# Nanobody variants against a bacterial DUF4258 domain-containing protein

The target is a bacterial DUF4258 domain-containing protein.

Target sequence: MIIIKSKNNIPIRLTKERWCHIISRHPELIDQKERILETIAEPEIIQEGDFGELIAIKFYKETPLTSKYLVVIYKEIESFDGFVITAYYTNKPSERRKIIWKQ

Starting nanobody, numbered sequentially along the chain: ELQLVESGGGLVQAGGSLTVSCAASGFTLDTLATGWSRQAPGKERELVAYIYFNGYTSYEDTVKGRFTISRDNAKNTLYLQMNSLKPEDTAMYYCARIDDDNPGYTYWGQGTQVTVSG

Predicted starting complex, target first:
Amino acid sequence: MIIIKSKNNIPIRLTKERWCHIISRHPELIDQKERILETIAEPEIIQEGDFGELIAIKFYKETPLTSKYLVVIYKEIESFDGFVITAYYTNKPSERRKIIWKQ
Amino acid sequence: ELQLVESGGGLVQAGGSLTVSCAASGFTLDTLATGWSRQAPGKERELVAYIYFNGYTSYEDTVKGRFTISRDNAKNTLYLQMNSLKPEDTAMYYCARIDDDNPGYTYWGQGTQVTVSG
């Protein structure tokens, strides 16, 4: 299990189970774990999801796909805990969601 | 192929209880997050309750302590137990899930009407 501090300084857990879920759904992320952690810690944009989850987004010039934006979805539980939900690459981050933070 | 089918709505007296159900097909409920939203006449749709893959639940403030969300993975069915119902809870109740490839709220059902008479 890996823990990384979010932009809000909250410990976010990436469990083995969630990592296995991510690479099962998105096999191209098998070597992208460190970028997932970096995107949580140092995002360019954070959006709010429909269930109150946080959506961290970071651009990467070189990826295993043609898609360049890494999207990491995580939940903060109050001010002291959190967990990763999923991650994927896209070229079309959401335009409808509320921006909570922007670099 | 993916379907969410809500059922169990109806007319209930204020102070009463009702359970609504959401049967899922084409995916399993325990992979990301699923939950309930509602829309009352003339109002915007609002989040009611959600349950995440790990069992963490979240509730809208006005339903906390009255509503309980639960999931039966063997039946691939989501439930909302509603107690101490008020006329303000009258709404169309919709089952929803987070999409793995386009994260956010994804609506798939026609909804089930809950009407609380006062």

None of these binders has been made or assayed; their structures and binding effects are all computed predictions.

## 1. T31V

Binder T31, in CDR1, hydrogen-bonds through its backbone to target R18. When T31V goes into the binder, predicted affinity holds about level. Valine keeps the same bond, and a main-chain contact probably makes few demands on a side chain of similar size. The starting design remains the incumbent, the best design so far.

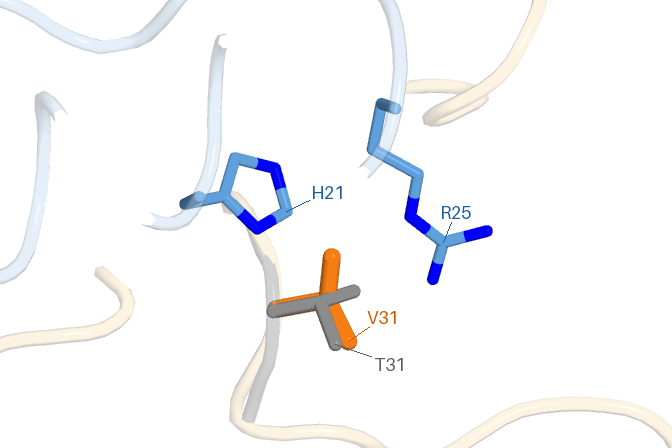
T31V, with the old side chain in gray, the new one in orange and target H21 and R25 in blue. Each close-up shows one of several predicted models, with close polar atoms joined by dashes; only those that persist from model to model count as bonds in the text.

## 2. Y52I

In CDR2, Y52 hydrogen-bonds to the backbone of target F51 and rests against K75, F83 and I85. The Y52I variant is modelled as a looser binder than the incumbent and is set aside. Isoleucine keeps target K75 and F83 but loses I85 and the hydrogen bond, while binder I98 gains target I73. Its branching close to the backbone may fit this site poorly.

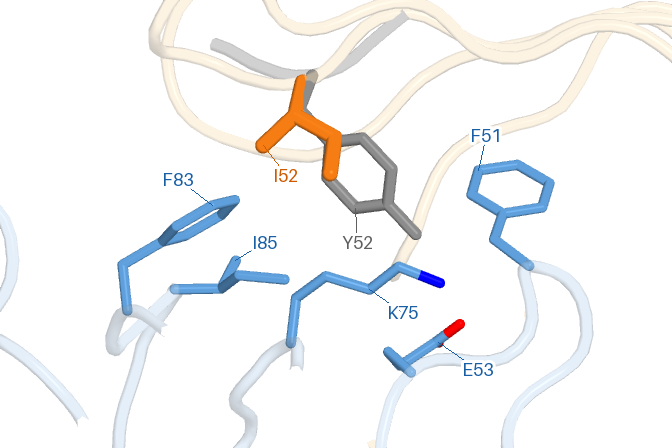
Y52I beside target F51, E53, K75, F83 and I85.

## 3. N54R

N54, also in CDR2, lies against target F83. Versus the incumbent, N54R is predicted to bind far worse. The variant has no reliable placement on the target, so its contacts cannot be read. A long, positively charged side chain may be hard to accommodate where the compact asparagine sits.

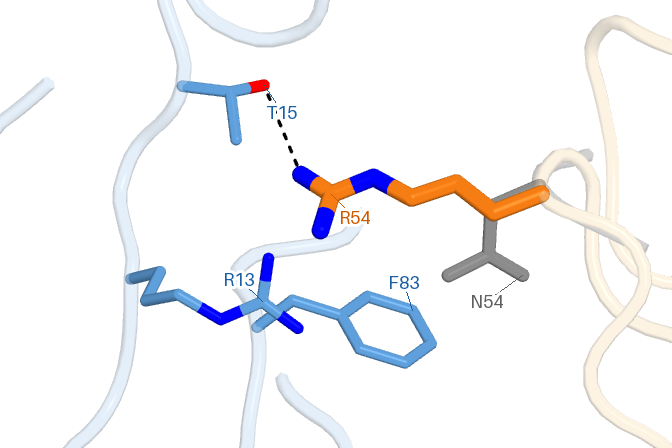
N54R with target R13, T15 and F83.

## 4. N54L

N54L puts a hydrophobic side chain at the same position next to target F83. Its computed effect on binding is strongly unfavorable. Leucine still meets F83, and binder Y52 even adds a hydrogen bond to target E53, so the contacts do not explain the loss. Asparagine may support a loop shape that neither leucine nor arginine maintains.

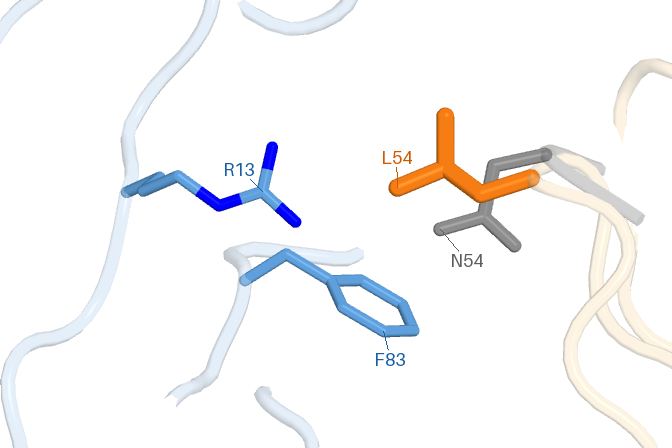
N54L near target R13 and F83.

## 5. F53E+Y56M

These mutations remove aromatic rings from CDR2: F53 leans on target R18, F83 and I85, and Y56 on target I77 and F83. Relative to the incumbent, F53E+Y56M is expected to be highly detrimental to binding. No dependable model of the complex emerges. Stripping rings from a largely hydrophobic patch and placing a charge there is a plausible cause, though the mutations' separate effects are unknown.

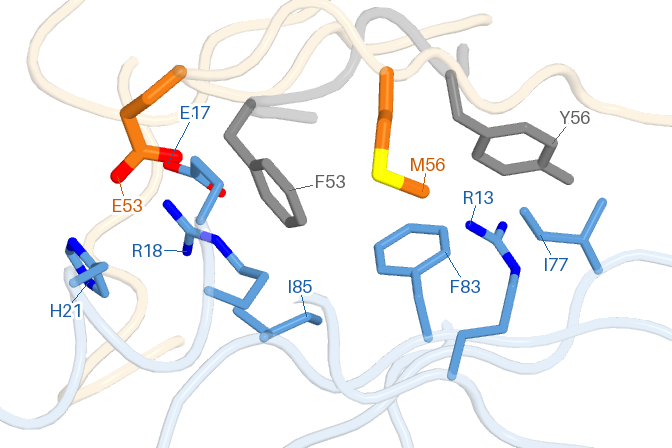
F53E+Y56M among target R13, E17, R18, H21, I77, F83 and I85.

## 6. Y105Q

Y105, in CDR3, only grazes target R97. With Y105Q in the binder, predicted affinity rises. Glutamine makes only glancing contact with target R96 and R97, which leaves the gain unexplained, although a smaller polar group may suit this charged edge. Y105Q is carried forward in the new incumbent.

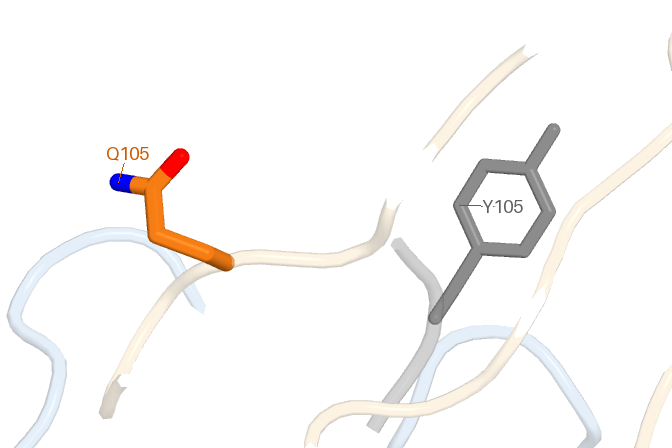
Y105Q, with the old binder overlaid on the new pose and no target residue near enough to draw.

## 7. D100M+D101N

In CDR3, D100 and D101 each form a salt bridge with target R25. D100 also hydrogen-bonds to target H21 and T86 and, through its backbone, to H26. The D100M+D101N variant is predicted to be a much looser binder than the incumbent. Its position on the target becomes uncertain. Removing both negative charges probably dismantles this polar network, but neither mutation can be blamed alone.

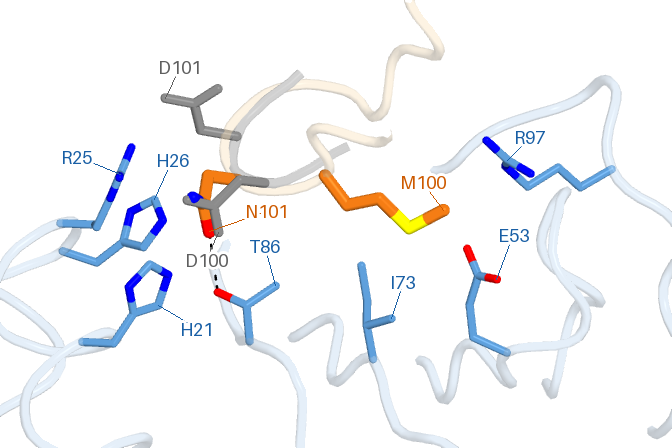
D100M+D101N with target H21, R25, H26, E53, I73, T86 and R97.

## 8. P103A

The ring of P103, in CDR3, sits against target Y88. Compared with the incumbent, P103A is modelled to bind about equally well. Alanine merely brushes target Y88 and R97, while binder L32 gains contact with target T86. Proline's rigidity and packing appear dispensable here, but with no gain the incumbent stays.

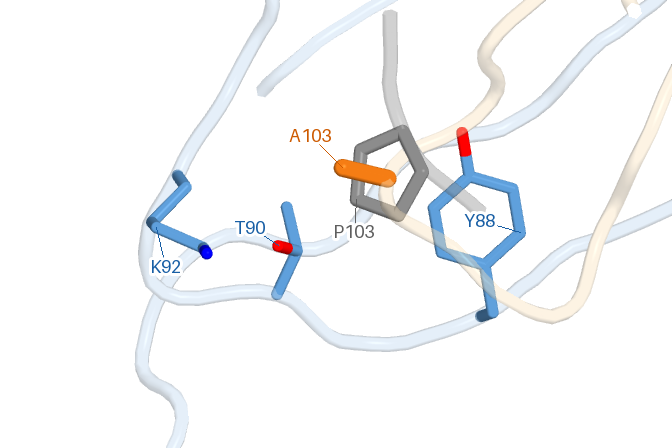
P103A beside target Y88, T90 and K92.

## 9. G104F

G104, next along CDR3, makes a backbone hydrogen bond to target R96. G104F is predicted to be roughly neutral for binding and is not kept.

The new ring reaches target E53, I55, I73 and Y88, and its backbone bonds to target Y88 and R97. Binder N102 gains target Y88 and Y89, while binder Y50 loses a hydrogen bond to target K75. The cost of rearranging may cancel the added packing: a more extensive interface need not be a better one.

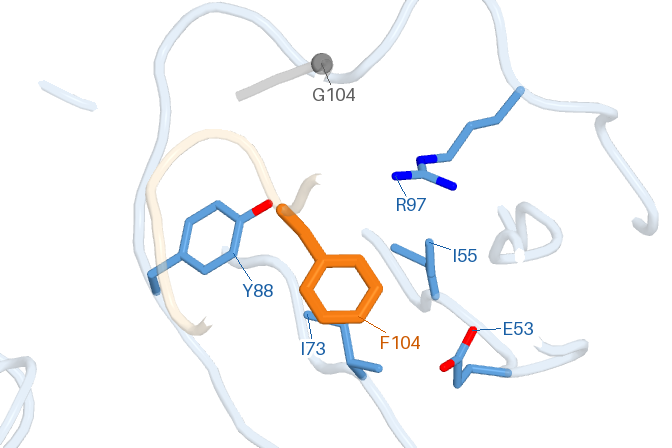
G104F with target E53, I55, I73, Y88 and R97, the old binder overlaid on the new pose.

## 10. T34S+F53Y

T34, in CDR1, scarcely reaches target F51, whereas F53, in CDR2, rests on target R18, F83 and I85. The computed effect of T34S+F53Y on binding is favorable.

Y53 retains the ring's contacts and adds a hydrogen bond to the backbone of target V84, while S34 remains marginal. Binder T31 and L32 also gain target H21 and T86, respectively. The tyrosine hydroxyl is an attractive explanation, since it adds a polar bond without sacrificing packing, but no variant separates it from T34S. Both mutations join Y105Q in the incumbent.

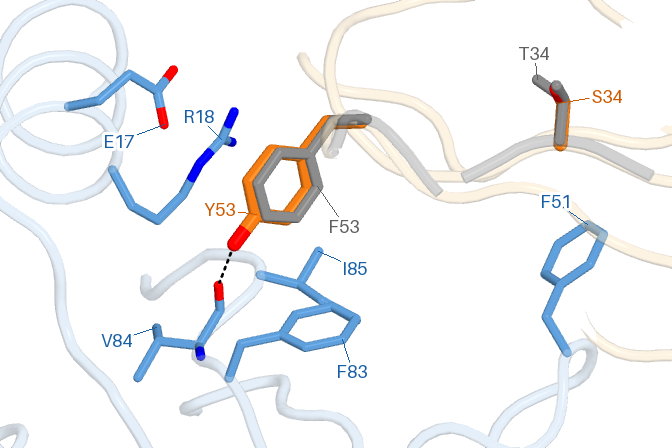
T34S+F53Y with target E17, R18, F51, F83, V84 and I85.

## 11. G35M+P103V

G35, in CDR1, lies at the fringe of target F51, and P103 now contacts target H26, T86 and Y88. When G35M+P103V enters the binder, predicted affinity falls sharply. Methionine presses against target F51, binder Y50 loses its contact with that ring, and valine keeps only target Y88. The earlier tolerance of P103A casts suspicion on crowding at position 35, although valine may carry its own cost.

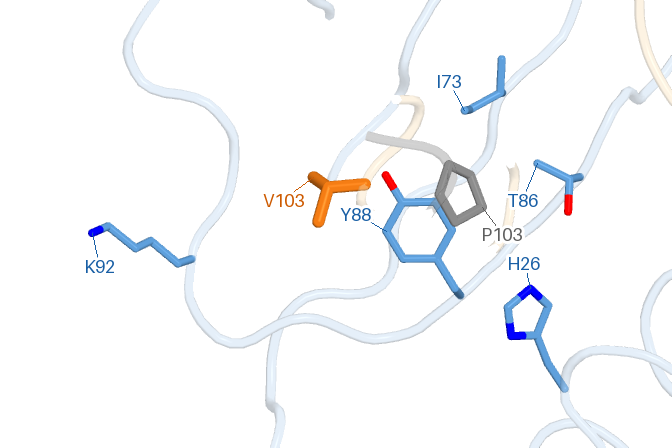
P103V with target H26, I73, T86, Y88 and K92.

## 12. P103Y+G104K

Alongside the contacts of P103 with target H26, T86 and Y88, the backbone of G104 now bonds to target Y88 and R97. The P103Y+G104K variant is expected to bind more loosely than the incumbent.

Tyrosine hydrogen-bonds to target E53 and spreads over I55, I73, Y88 and R97. Lysine loses the glycine's backbone bonds, though binder N102 gains one to target Y88, and binder D100 loses packing against target R25. A positive charge near target R96 and R97 may be unwelcome, or the combined bulk may distort CDR3.

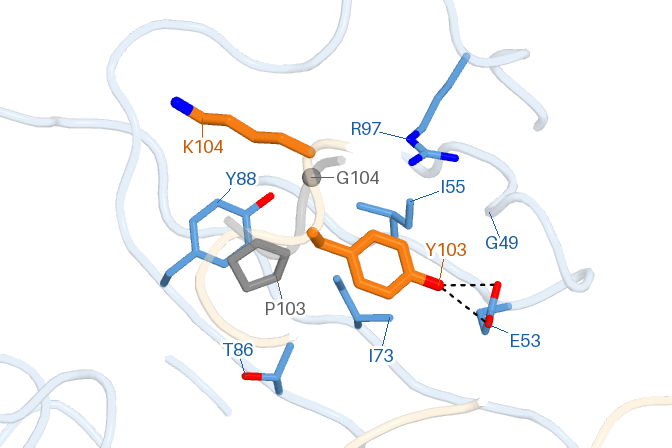
P103Y+G104K with target G49, E53, I55, I73, T86, Y88 and R97.

## 13. Y52L

Binder Y52 still bonds to the backbone of target F51 and lies against K75, F83 and I85. Versus the incumbent, Y52L is predicted to bind better, and it is carried forward.

Leucine keeps only target K75 and F83, but other contacts adjust. Binder Y56 gains target K75, and binder D30 gains target H21 and a salt bridge to R25. Meanwhile binder D100 gives up its bridge to R25, and binder T31 lets go of target R18 and H21.

Isoleucine makes the same direct contacts in variant 2 with the opposite outcome, so these cannot explain the gain. Leucine branches farther from the backbone and may let its neighbors settle better, although the mutations adopted in between could also matter.

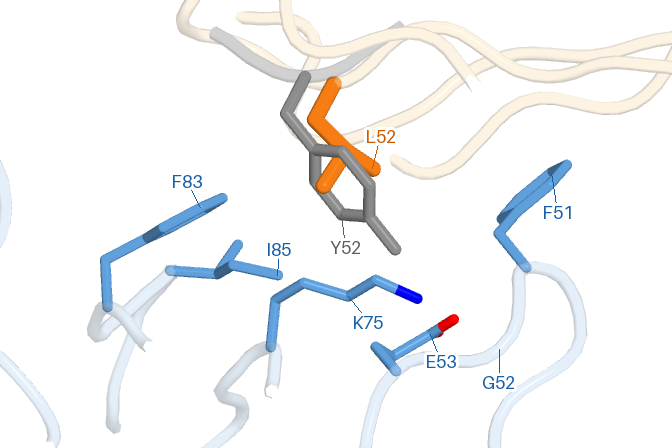
Y52L beside target F51, G52, E53, K75, F83 and I85.

## 14. A96W

A96, at the base of CDR3, touches target F51. Relative to the incumbent, A96W is expected to be severely detrimental to binding. The model settles on no trustworthy arrangement of the complex. Where a methyl group already reaches the target's ring, there is probably no room for tryptophan.

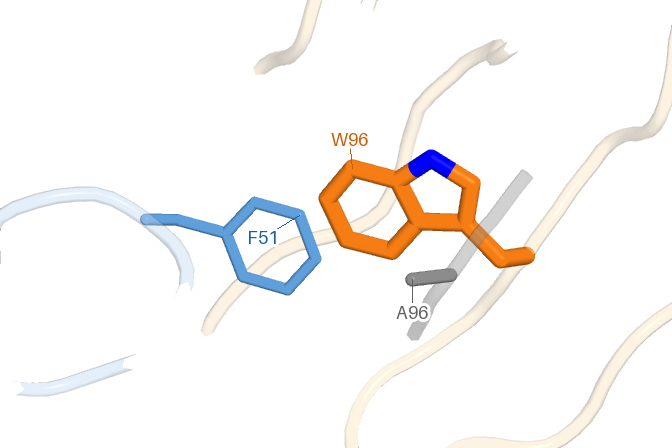
A96W next to target F51.

## 15. Y56L

The ring of Y56, in CDR2, spans target K75, I77 and F83. The predicted effect of Y56L on binding is unfavorable. Leucine retains only I77. Binder Y53 loses its bond to target V84 and binder T106 leaves target F51, although binder W108 gains target D50. A broad aromatic face seems to cover this surface better than an aliphatic chain, in keeping with the result for F53E+Y56M.

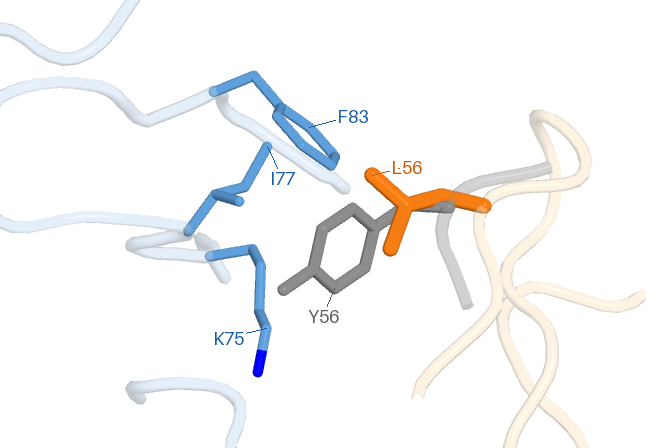
Y56L with target K75, I77 and F83.

## 16. N54D+R97G

N54 rests against target F83, while the binder's own R97, in CDR3, hardly meets target F51. With N54D+R97G in place, modelled affinity drops steeply.

Aspartate barely reaches target F83, and glycine remains peripheral. Binder Y50 loses packing against target K75 and binder D30 releases target H21 and R25, while binder T31 and D100 recover their earlier contacts. Every variant replacing N54 fares badly, which suggests a need for asparagine, but R97G could also make CDR3 too flexible.

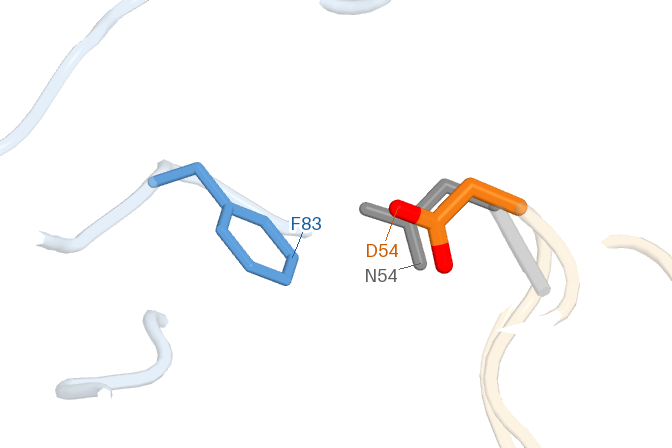
N54D next to target F83.

## 17. Y50K

Y50, in CDR2, lies against target F51 and K75 and hydrogen-bonds to the latter. The Y50K variant is computed to be a looser binder than the incumbent.

Lysine keeps target F51 and forms salt bridges with target D50 and E53, but it loses K75 and the binder shifts. Among other changes, binder D99 replaces D30 as the partner of target R25, and binder L32 leaves target I85. The new ion pairs apparently do not repay the lost tyrosine contacts, perhaps because charged groups must shed water to pair.

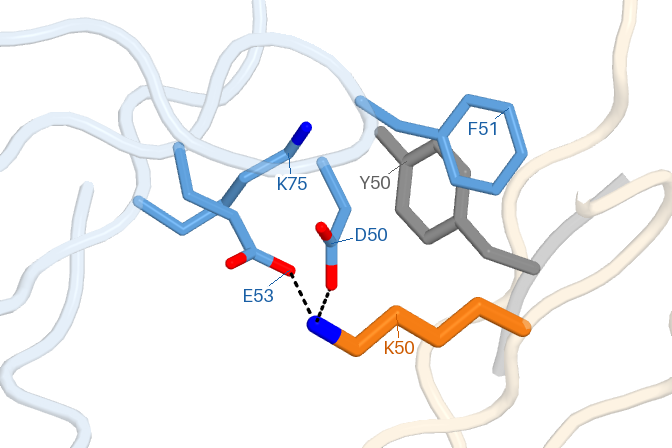
Y50K with target D50, F51, E53 and K75.

## 18. G35K

Binder G35 has no side chain and only skirts target F51. Against the incumbent, G35K is predicted to bind much worse. No credible binding geometry results. Taken with G35M+P103V, this suggests that a long side chain here intrudes on space needed around target F51, and lysine would add the cost of burying a charge.

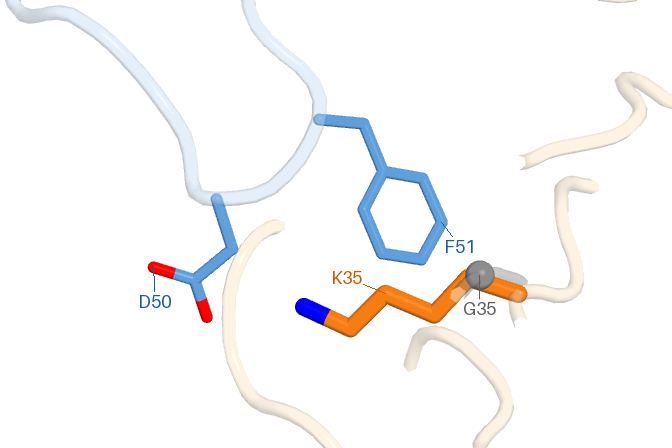
G35K near target D50 and F51.

## 19. Y53M+D100S

Y53 covers target R18, F83 and I85 and bonds to the backbone of V84. Binder D100 hydrogen-bonds to target H21, H26 and T86 and lies against R25. The computed effect of Y53M+D100S on binding is strongly unfavorable. The binder can no longer be placed reliably. An aromatic anchor and a polar anchor are probably weakened together, and their shares cannot be separated.

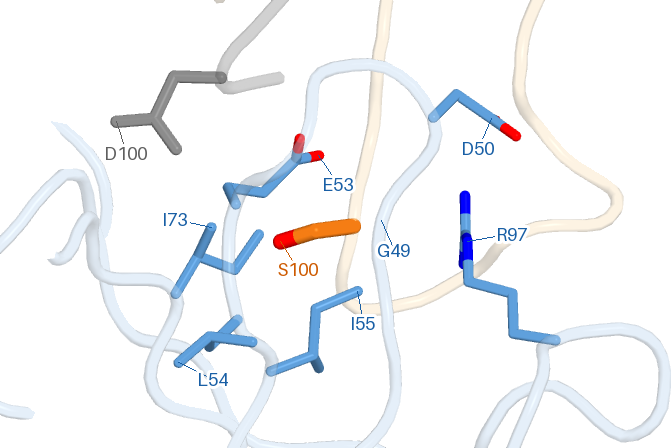
D100S, with the variant overlaid on the earlier design's pose and target G49, D50, E53, L54, I55, I73 and R97 drawn.

## The best design and what the target favors

The best design is variant 13, which carries T34S+Y52L+F53Y+Y105Q relative to the starting nanobody. It is predicted to bind far better than the start, and its interface is modelled with confidence.

Final sequence: ELQLVESGGGLVQAGGSLTVSCAASGFTLDTLASGWSRQAPGKERELVAYILYNGYTSYEDTVKGRFTISRDNAKNTLYLQMNSLKPEDTAMYYCARIDDDNPGQTYWGQGTQVTVSG

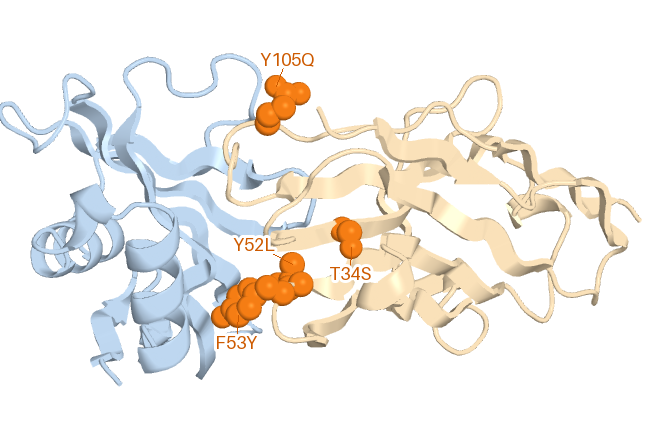
The whole final complex, with the target in pale blue, the binder in pale orange and side chains that differ from the start as orange spheres.

The predictions favor a CDR2 that covers the target's strand residues K75, I77, F83 and I85 with aromatic and hydrophobic side chains. That means tyrosines at binder positions 50, 53 and 56, with Y50 hydrogen-bonding to target K75 and Y53 to the backbone of target V84. Leucine is favored at 52 in the final background, and asparagine at 54.

Target F51 appears to need both hydrophobic company and room. Binder A33, L47, Y50, A96, I98 and T106 surround it, and the models prefer that positions 35 and 96 stay small.

Around target H21, R25, H26 and T86, the favored chemistry is acidic and polar. Binder D100 supplies hydrogen bonds and binder D30 a salt bridge, although the case for D100 rests on double mutations and D30 is never varied. At the edge of CDR3, glutamine is preferred to tyrosine at 105, while positions 31, 103 and 104 each tolerate the single mutation tried without benefit.

The predictions argue against bulk at binder positions 35 and 96, replacing N54, giving up the rings at 50, 53 and 56, and neutralizing D100 and D101 together. They also give no reason to pursue extra packing or salt bridges at the expense of the existing fit.